A binder at this site must suit two kinds of chemistry: a helix mixing acidic, polar and hydrophobic side chains, and an adjoining loop bearing both tryptophan and arginine. The target is 4a-hydroxytetrahydrobiopterin dehydratase from Stramenopiles, and the binder is a nanobody.

Target sequence: MLSLRKLSASPLVLVARGLSTRVTPTLLTETERAVAFQQITGAWQRVPERDAIRRSFEFRDFNEAWGFMGRSALLAEQMGHHPEWFNVYNRVDVTLSTHDCGGLSKNDIDMAIAMNSYAQAV

Starting nanobody: EVQLVESGGGLVQPGRSLTLSCAASGFTSSSYTMGWYRQAPGKQRELVAAIHGSDVMYADSVKGRFTISRDNAKNSIYLQMNSLRPEDTALYYCARDVYDSFEMDWVWGQGTQVTVSS

Computed backbone of the complex, before any changes:
Amino acid sequence: MLSLRKLSASPLVLVARGLSTRVTPTLLTETERAVAFQQITGAWQRVPERDAIRRSFEFRDFNEAWGFMGRSALLAEQMGHHPEWFNVYNRVDVTLSTHDCGGLSKNDIDMAIAMNSYAQAV
Amino acid sequence: EVQLVESGGGLVQPGRSLTLSCAASGFTSSSYTMGWYRQAPGKQRELVAAIHGSDVMYADSVKGRFTISRDNAKNSIYLQMNSLRPEDTALYYCARDVYDSFEMDWVWGQGTQVTVSS
């Protein structure tokens, strides 16, 4: 029974599916975690009692911090994956985790790597 | 004391096979993610393969040619390398993750050289 009366396969549904065909993030497997953590070691730390990673960035001034945040925000919107972060003047505290899978996913690692690069480019 | 001792490297012709071994001591290797990394001259160290329980991961450049395996009785991991290419020439490292610590670095062996040349 098509219980839905919903617009399966309609042009509107296909457009919505284009937006909803974003792959659901999956929790990193044990090998994926080990490899991913090697890419960000020395900069990021695990968060106690939570499957998340955290880094505090400290810049010369607010302009650099804002430039870093602005570039990171554009990537976050492009990825559909946004950090938990807090800014005071020249400091930006970032925590990454993926709510949809209850922990770390590839999105978190990709964002961390990009943020490392952006912080060095300011 | 945690130790990782690689062996089995050498000079081999393209298209041939080689098996690397890594003997672990000071810990139970089956409790950790273990892996093989390699570093060619002038390049950064890169993943080759990793294993944790039945979960395995390979770099795209070696899929279908290399196989990682584990022998829990010998506390060892292996890398079977088939259809070797000159691009596989590198210093190969055995490694153990430190997933459970605040530090996310790996513990590394000293490496074994693999050279693929005519």

Numbering runs sequentially along each chain, without an antibody scheme. All structures and outcomes here are computed predictions, and real binding may differ.

## Variant 1: V56I

What does one extra carbon in CDR2, V56I, do? The modelled interaction gets stronger, and the change enters the parent sequence. Both side chains only graze the target's Thr31, so the contacts leave the gain unexplained.

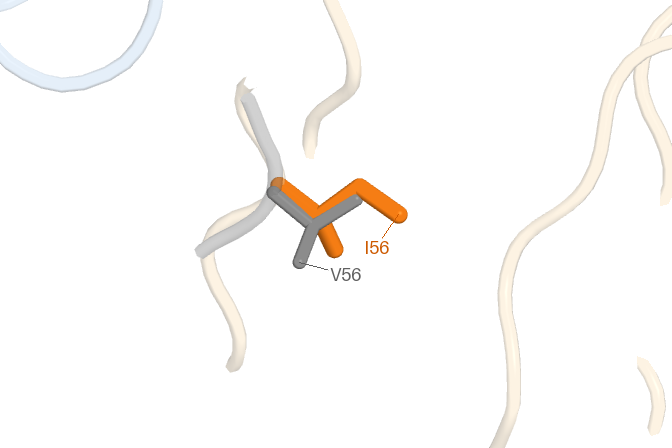
V56I, old side chain gray and new orange, with no target residue (blue elsewhere) near enough to draw. In every panel, a dashed line is a polar contact in that particular model; the description keeps to bonds found in a majority of the models.

## Variant 2: M104L

Can leucine replace methionine in CDR3, as M104L? Predicted affinity is lower, so methionine stays. Leucine keeps the target's Phe37, Ile40, Thr41, Trp44 and Arg46 but loses Gln45. Its shorter, branched shape may fit less well in this parent sequence.

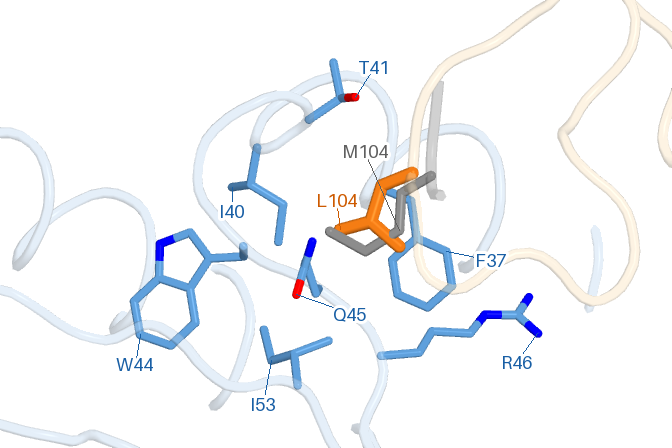
M104L among target Phe37, Ile40, Trp44 and Gln45.

## Variant 3: I51L, S101I

What about I51L in CDR2 with S101I in CDR3? The modelled interaction is far weaker. The original residues only brush target Thr31 and Arg46, respectively, yet the variant cannot be placed reliably. Neither change can be singled out.

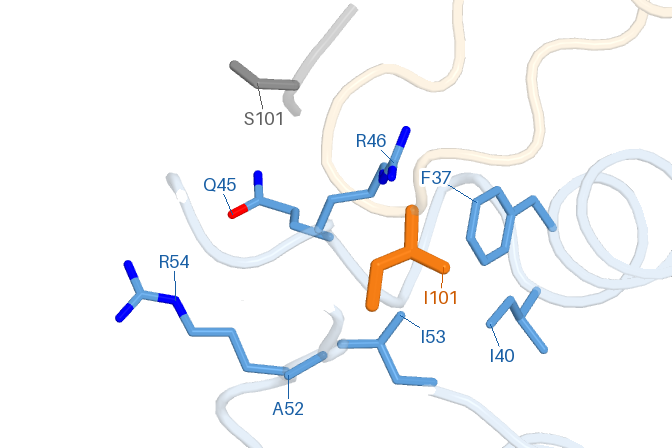
S101I overlaid on the parent pose, near target Phe37, Arg46 and Ile53.

## Variant 4: F102E, D105T

Suppose F102E and D105T move a negative charge along CDR3? Predicted affinity is about the same, and neither is kept. Glu102 gains a salt bridge to target Arg54 and a backbone hydrogen bond to Arg46, while Thr105 loses the aspartate's hold on target Thr41. Gain and loss may cancel.

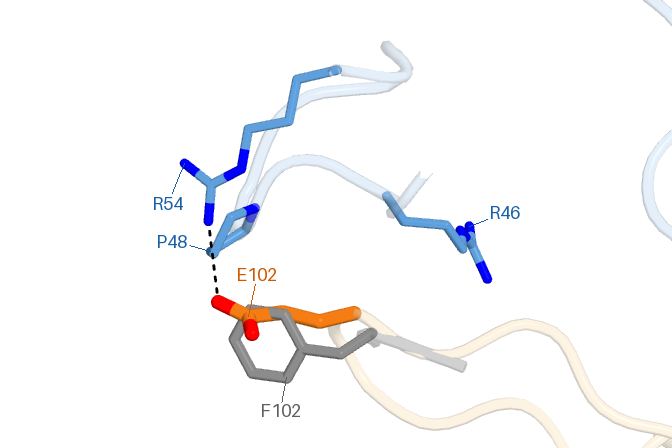
F102E with target Arg46, Pro48 and Arg54.

## Variant 5: M57N

How does a polar change in CDR2, M57N, fare? Predicted affinity is much lower. Met57 lies against target Thr31, Glu32 and Val35, whereas asparagine yields no dependable complex. It is probably too short and polar to cover that patch.

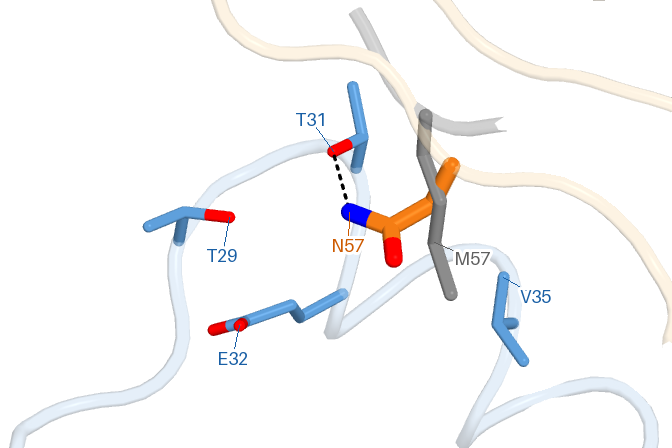
M57N beside target Thr31, Glu32 and Val35.

## Variant 6: V98N

And an asparagine in CDR3, V98N? The modelled interaction hardly changes, so the parent sequence stands. Neither residue steadily touches the target, which may explain the indifference despite some shifting contacts elsewhere.

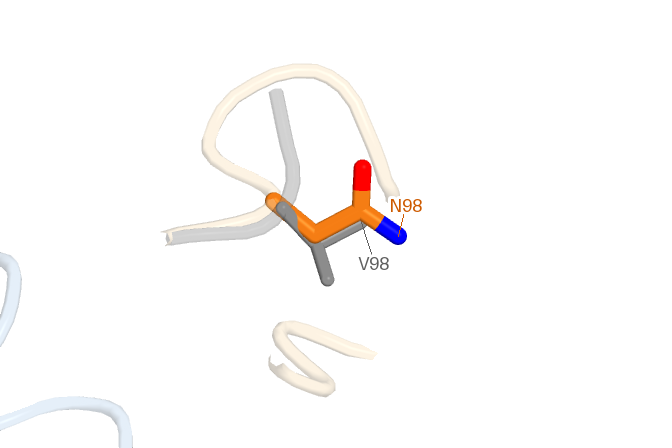
V98N, with no target residue close enough to show.

## Variant 7: F102V

Does removing a CDR3 ring through F102V matter? Predicted affinity stays about level, and the change is set aside. Phe102 rests on target Pro48; valine instead meets target Gln45 and bonds backbone to backbone with Arg46. The ring appears dispensable.

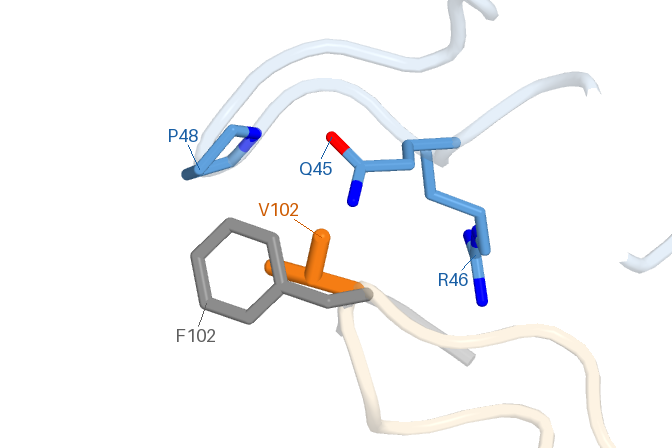
F102V with target Gln45, Arg46 and Pro48.

## Variant 8: T33E, A50R

What follows from two new charges, T33E in CDR1 and A50R in CDR2? The modelled interaction gets much weaker. Both original residues sit against target Thr31, and the binder's Thr33 also meets target Ala34. No credible pose emerges, perhaps because long, charged side chains crowd the helix.

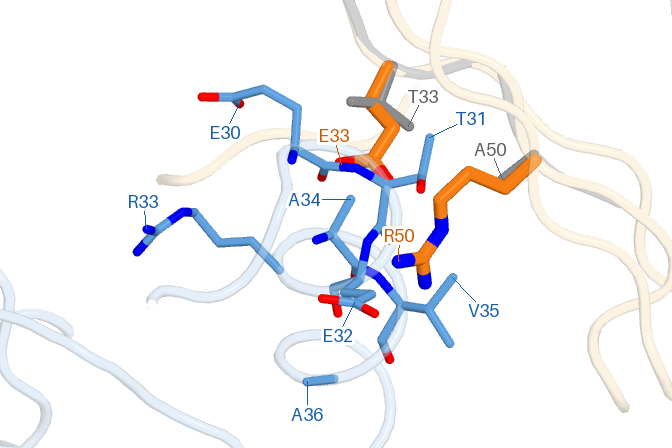
T33E and A50R overlaid on the parent pose, by target Glu30, Thr31 and Ala34.

## Variant 9: T33N, D105T

What if T33N is paired with D105T? Predicted affinity is far lower. The parent's contacts with target Thr31, Ala34 and Thr41 give way to an uncertain placement. Since D105T is tolerated alongside F102E, suspicion falls on T33N, though it is never tested alone.

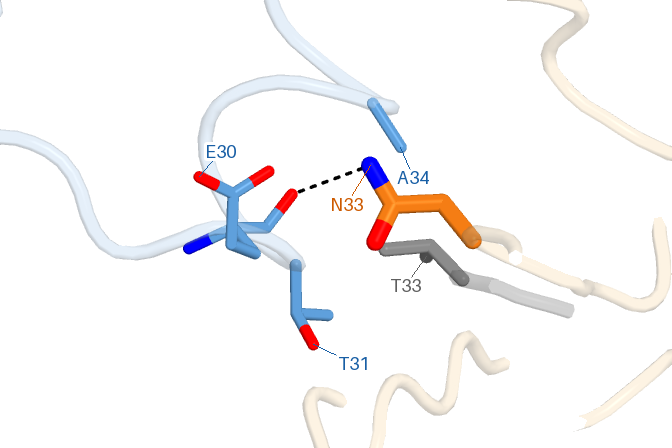
T33N near target Glu30, Thr31 and Ala34.

## Variant 10: D100S

What happens when D100S removes a CDR3 charge? The modelled interaction weakens sharply, leaving no reliable pose. Asp100 only skims target Arg46, so direct contacts do not explain this; it might help shape its own loop.

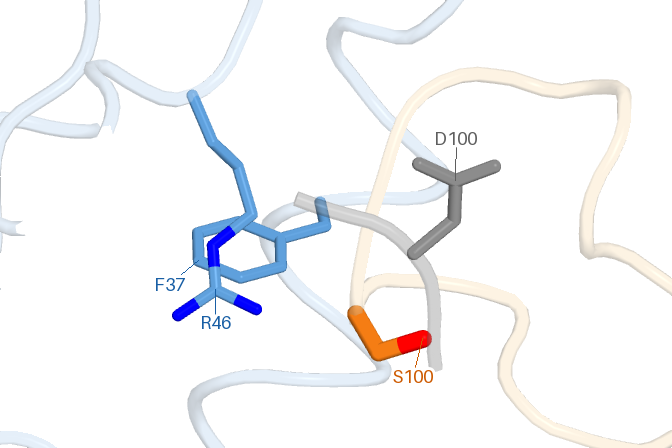
D100S overlaid on the parent pose, with target Phe37 and Arg46.

## Variant 11: F102W, M104Q

How does CDR3 take a larger ring and an amide, F102W and M104Q? Predicted affinity drops steeply. Phe102 touches target Pro48 and Met104 nestles among target Phe37, Ile40 and Trp44, but the variant has no trustworthy placement. Burying an amide may be costly, although tryptophan's bulk could also contribute.

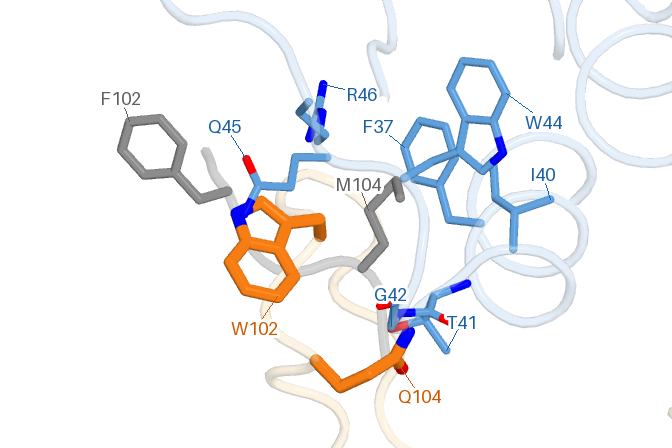
F102W and M104Q overlaid on the parent pose, by target Phe37, Ile40 and Trp44.

## Variant 12: I56P, D100R

Where do I56P in CDR2 and D100R in CDR3 lead? To a far weaker modelled interaction, with no settled pose. The old contacts, with target Thr31 and Arg46, are too slight to explain it. Proline may strain the backbone, or the charge reversal may disturb CDR3.

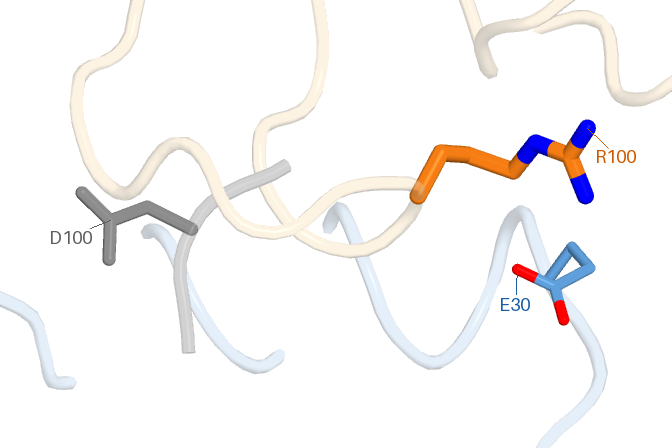
D100R overlaid on the parent pose, near target Glu30.

## Variant 13: D55L, D105K

Can two aspartates be exchanged, through D55L and D105K? Predicted affinity is much lower, and the pose becomes uncertain. In CDR2, Asp55 hydrogen-bonds to target Thr29 and Thr31 and to the backbone of Glu30 and Thr31. A carboxylate suits the free amide groups at a helix's start, and leucine cannot imitate it. Lys105 may also disturb the contact with target Thr41.

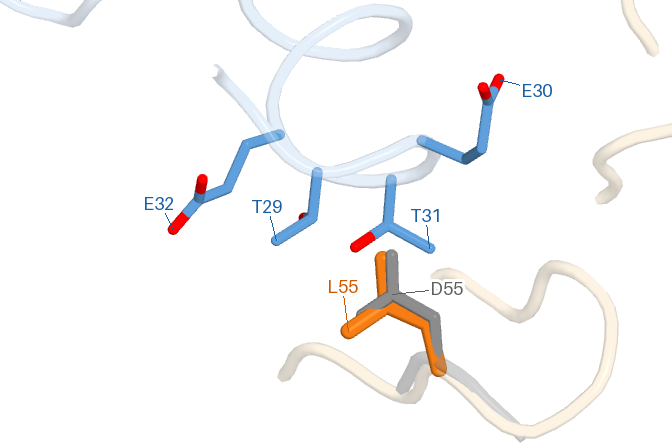
D55L overlaid on the parent pose, by target Thr29, Glu30 and Thr31.

## Variant 14: D55W, D105A

What of D55W and D105A at the same positions? Again the modelled interaction is far weaker, without a convincing complex. Tryptophan cannot accept aspartate's hydrogen bonds around target Thr31, a plausible cause, though the second change prevents a clean attribution.

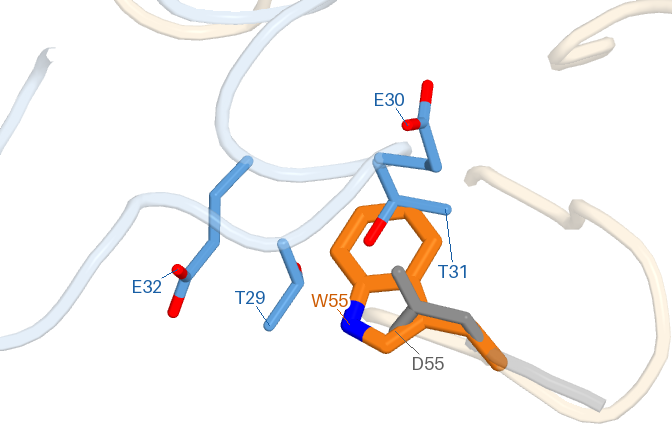
D55W overlaid on the parent pose, by target Thr29, Glu30 and Thr31.

## Variant 15: M57R

Would a long, positive side chain, M57R, suit CDR2? Predicted affinity falls a long way. Although Met57 touches the target's acidic Glu32, arginine gives no reliable placement. Together with M57N, this suggests that nonpolar packing over target Thr31 and Val35 matters more than charge pairing.

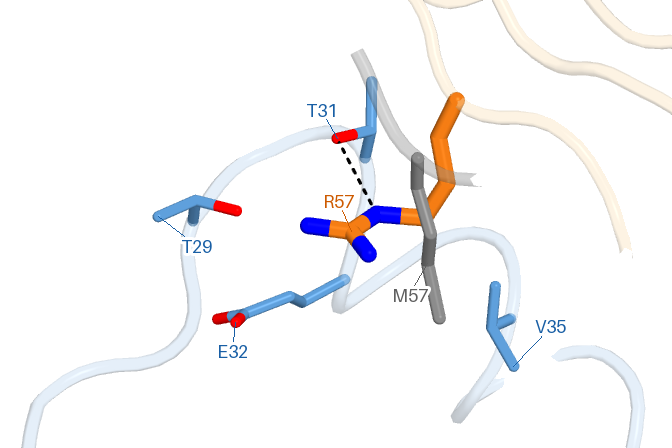
M57R beside target Thr31, Glu32 and Val35.

## Variant 16: V98N, Y99R

What does V98N do alongside Y99R in CDR3? The modelled interaction gets far stronger, and both join the parent sequence. Neither old residue has a steady target contact. Now Arg99 forms a salt bridge with target Glu30 and a backbone hydrogen bond to target Arg46, which Asn98 just brushes. Since V98N alone makes little difference, arginine probably drives the gain.

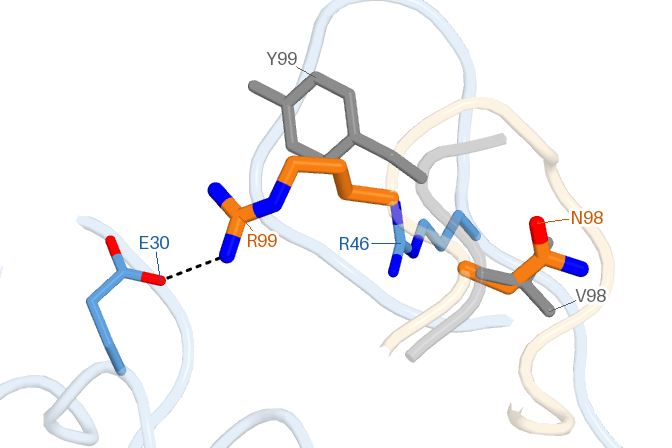
V98N and Y99R with target Glu30 and Arg46.

## Variant 17: F102V, M104L

How do F102V and M104L behave together in this new parent sequence? Predicted affinity is higher, and both are kept. Val102 trades target Pro48 for Gln45 and retains the backbone bond to Arg46. Leu104 now keeps all of methionine's partners, including target Gln45 and Ile53. The binder's Glu103 gains a backbone bond to target Arg46 as Arg99 loses one. Singly, these changes were neutral and unfavorable, so the benefit seems to depend on their pairing or on the altered CDR3.

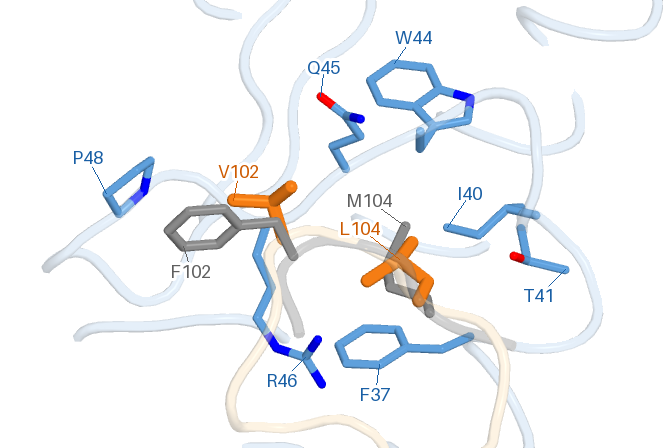
F102V and M104L among target Phe37, Trp44, Gln45 and Arg46.

## Variant 18: M57W, S101R

What comes of enlarging CDR2 and CDR3 residues with M57W and S101R? The modelled interaction is much weaker, and neither is kept. Arg101 retains serine's backbone bond to target Arg46, but Trp57 holds only target Val35, losing Thr31 and Glu32. The pose shifts, and the binder's Thr33 loses its packing on the helix. Tryptophan's bulk is a likely but unproven cause.

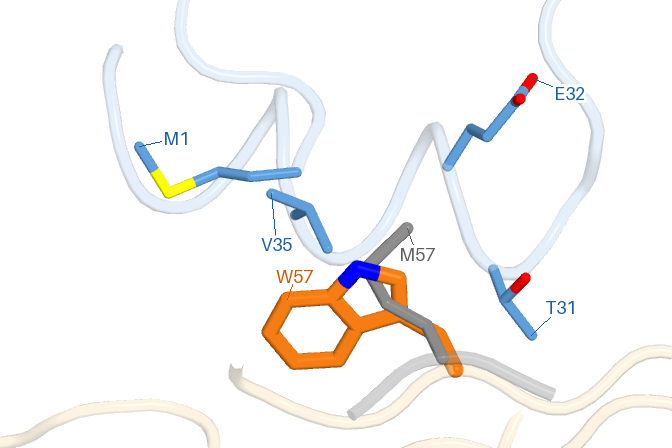
M57W near target Thr31, Glu32 and Val35.

## What the target asks of a binder

The best design carries V56I, V98N, Y99R, F102V and M104L, with a confidently modelled interface and far higher predicted affinity than the start.

Final nanobody: EVQLVESGGGLVQPGRSLTLSCAASGFTSSSYTMGWYRQAPGKQRELVAAIHGSDIMYADSVKGRFTISRDNAKNSIYLQMNSLRPEDTALYYCARDNRDSVELDWVWGQGTQVTVSS

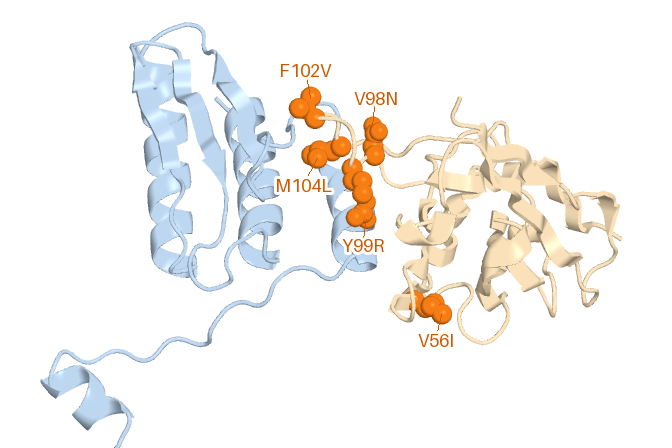
The final complex, target pale blue and binder pale orange, with changed side chains as orange spheres.

Along the target's helix, the predictions favor a close fit: compact residues at binder positions 33 and 50, an aspartate at 55 to accept hydrogen bonds, isoleucine at 56 and a flexible, nonpolar methionine at 57. The binder's Arg99 pairs with target Glu30, while its Trp106, never varied, covers target Ala34, Val35 and Gln38.

At the target's loop, they favor a CDR3 backbone that bonds to target Arg46, and a hydrophobic residue at binder position 104 against target Phe37, Ile40 and Trp44, with context deciding between methionine and leucine. Binder position 102 accepts varied side chains, whereas Asp100 is best retained despite its slight contact.

The predictions argue against asparagine or arginine at binder position 57. Less certainly, because the changes come in pairs, they also discourage added bulk against the helix, removal of Asp55 and a polar side chain at 104.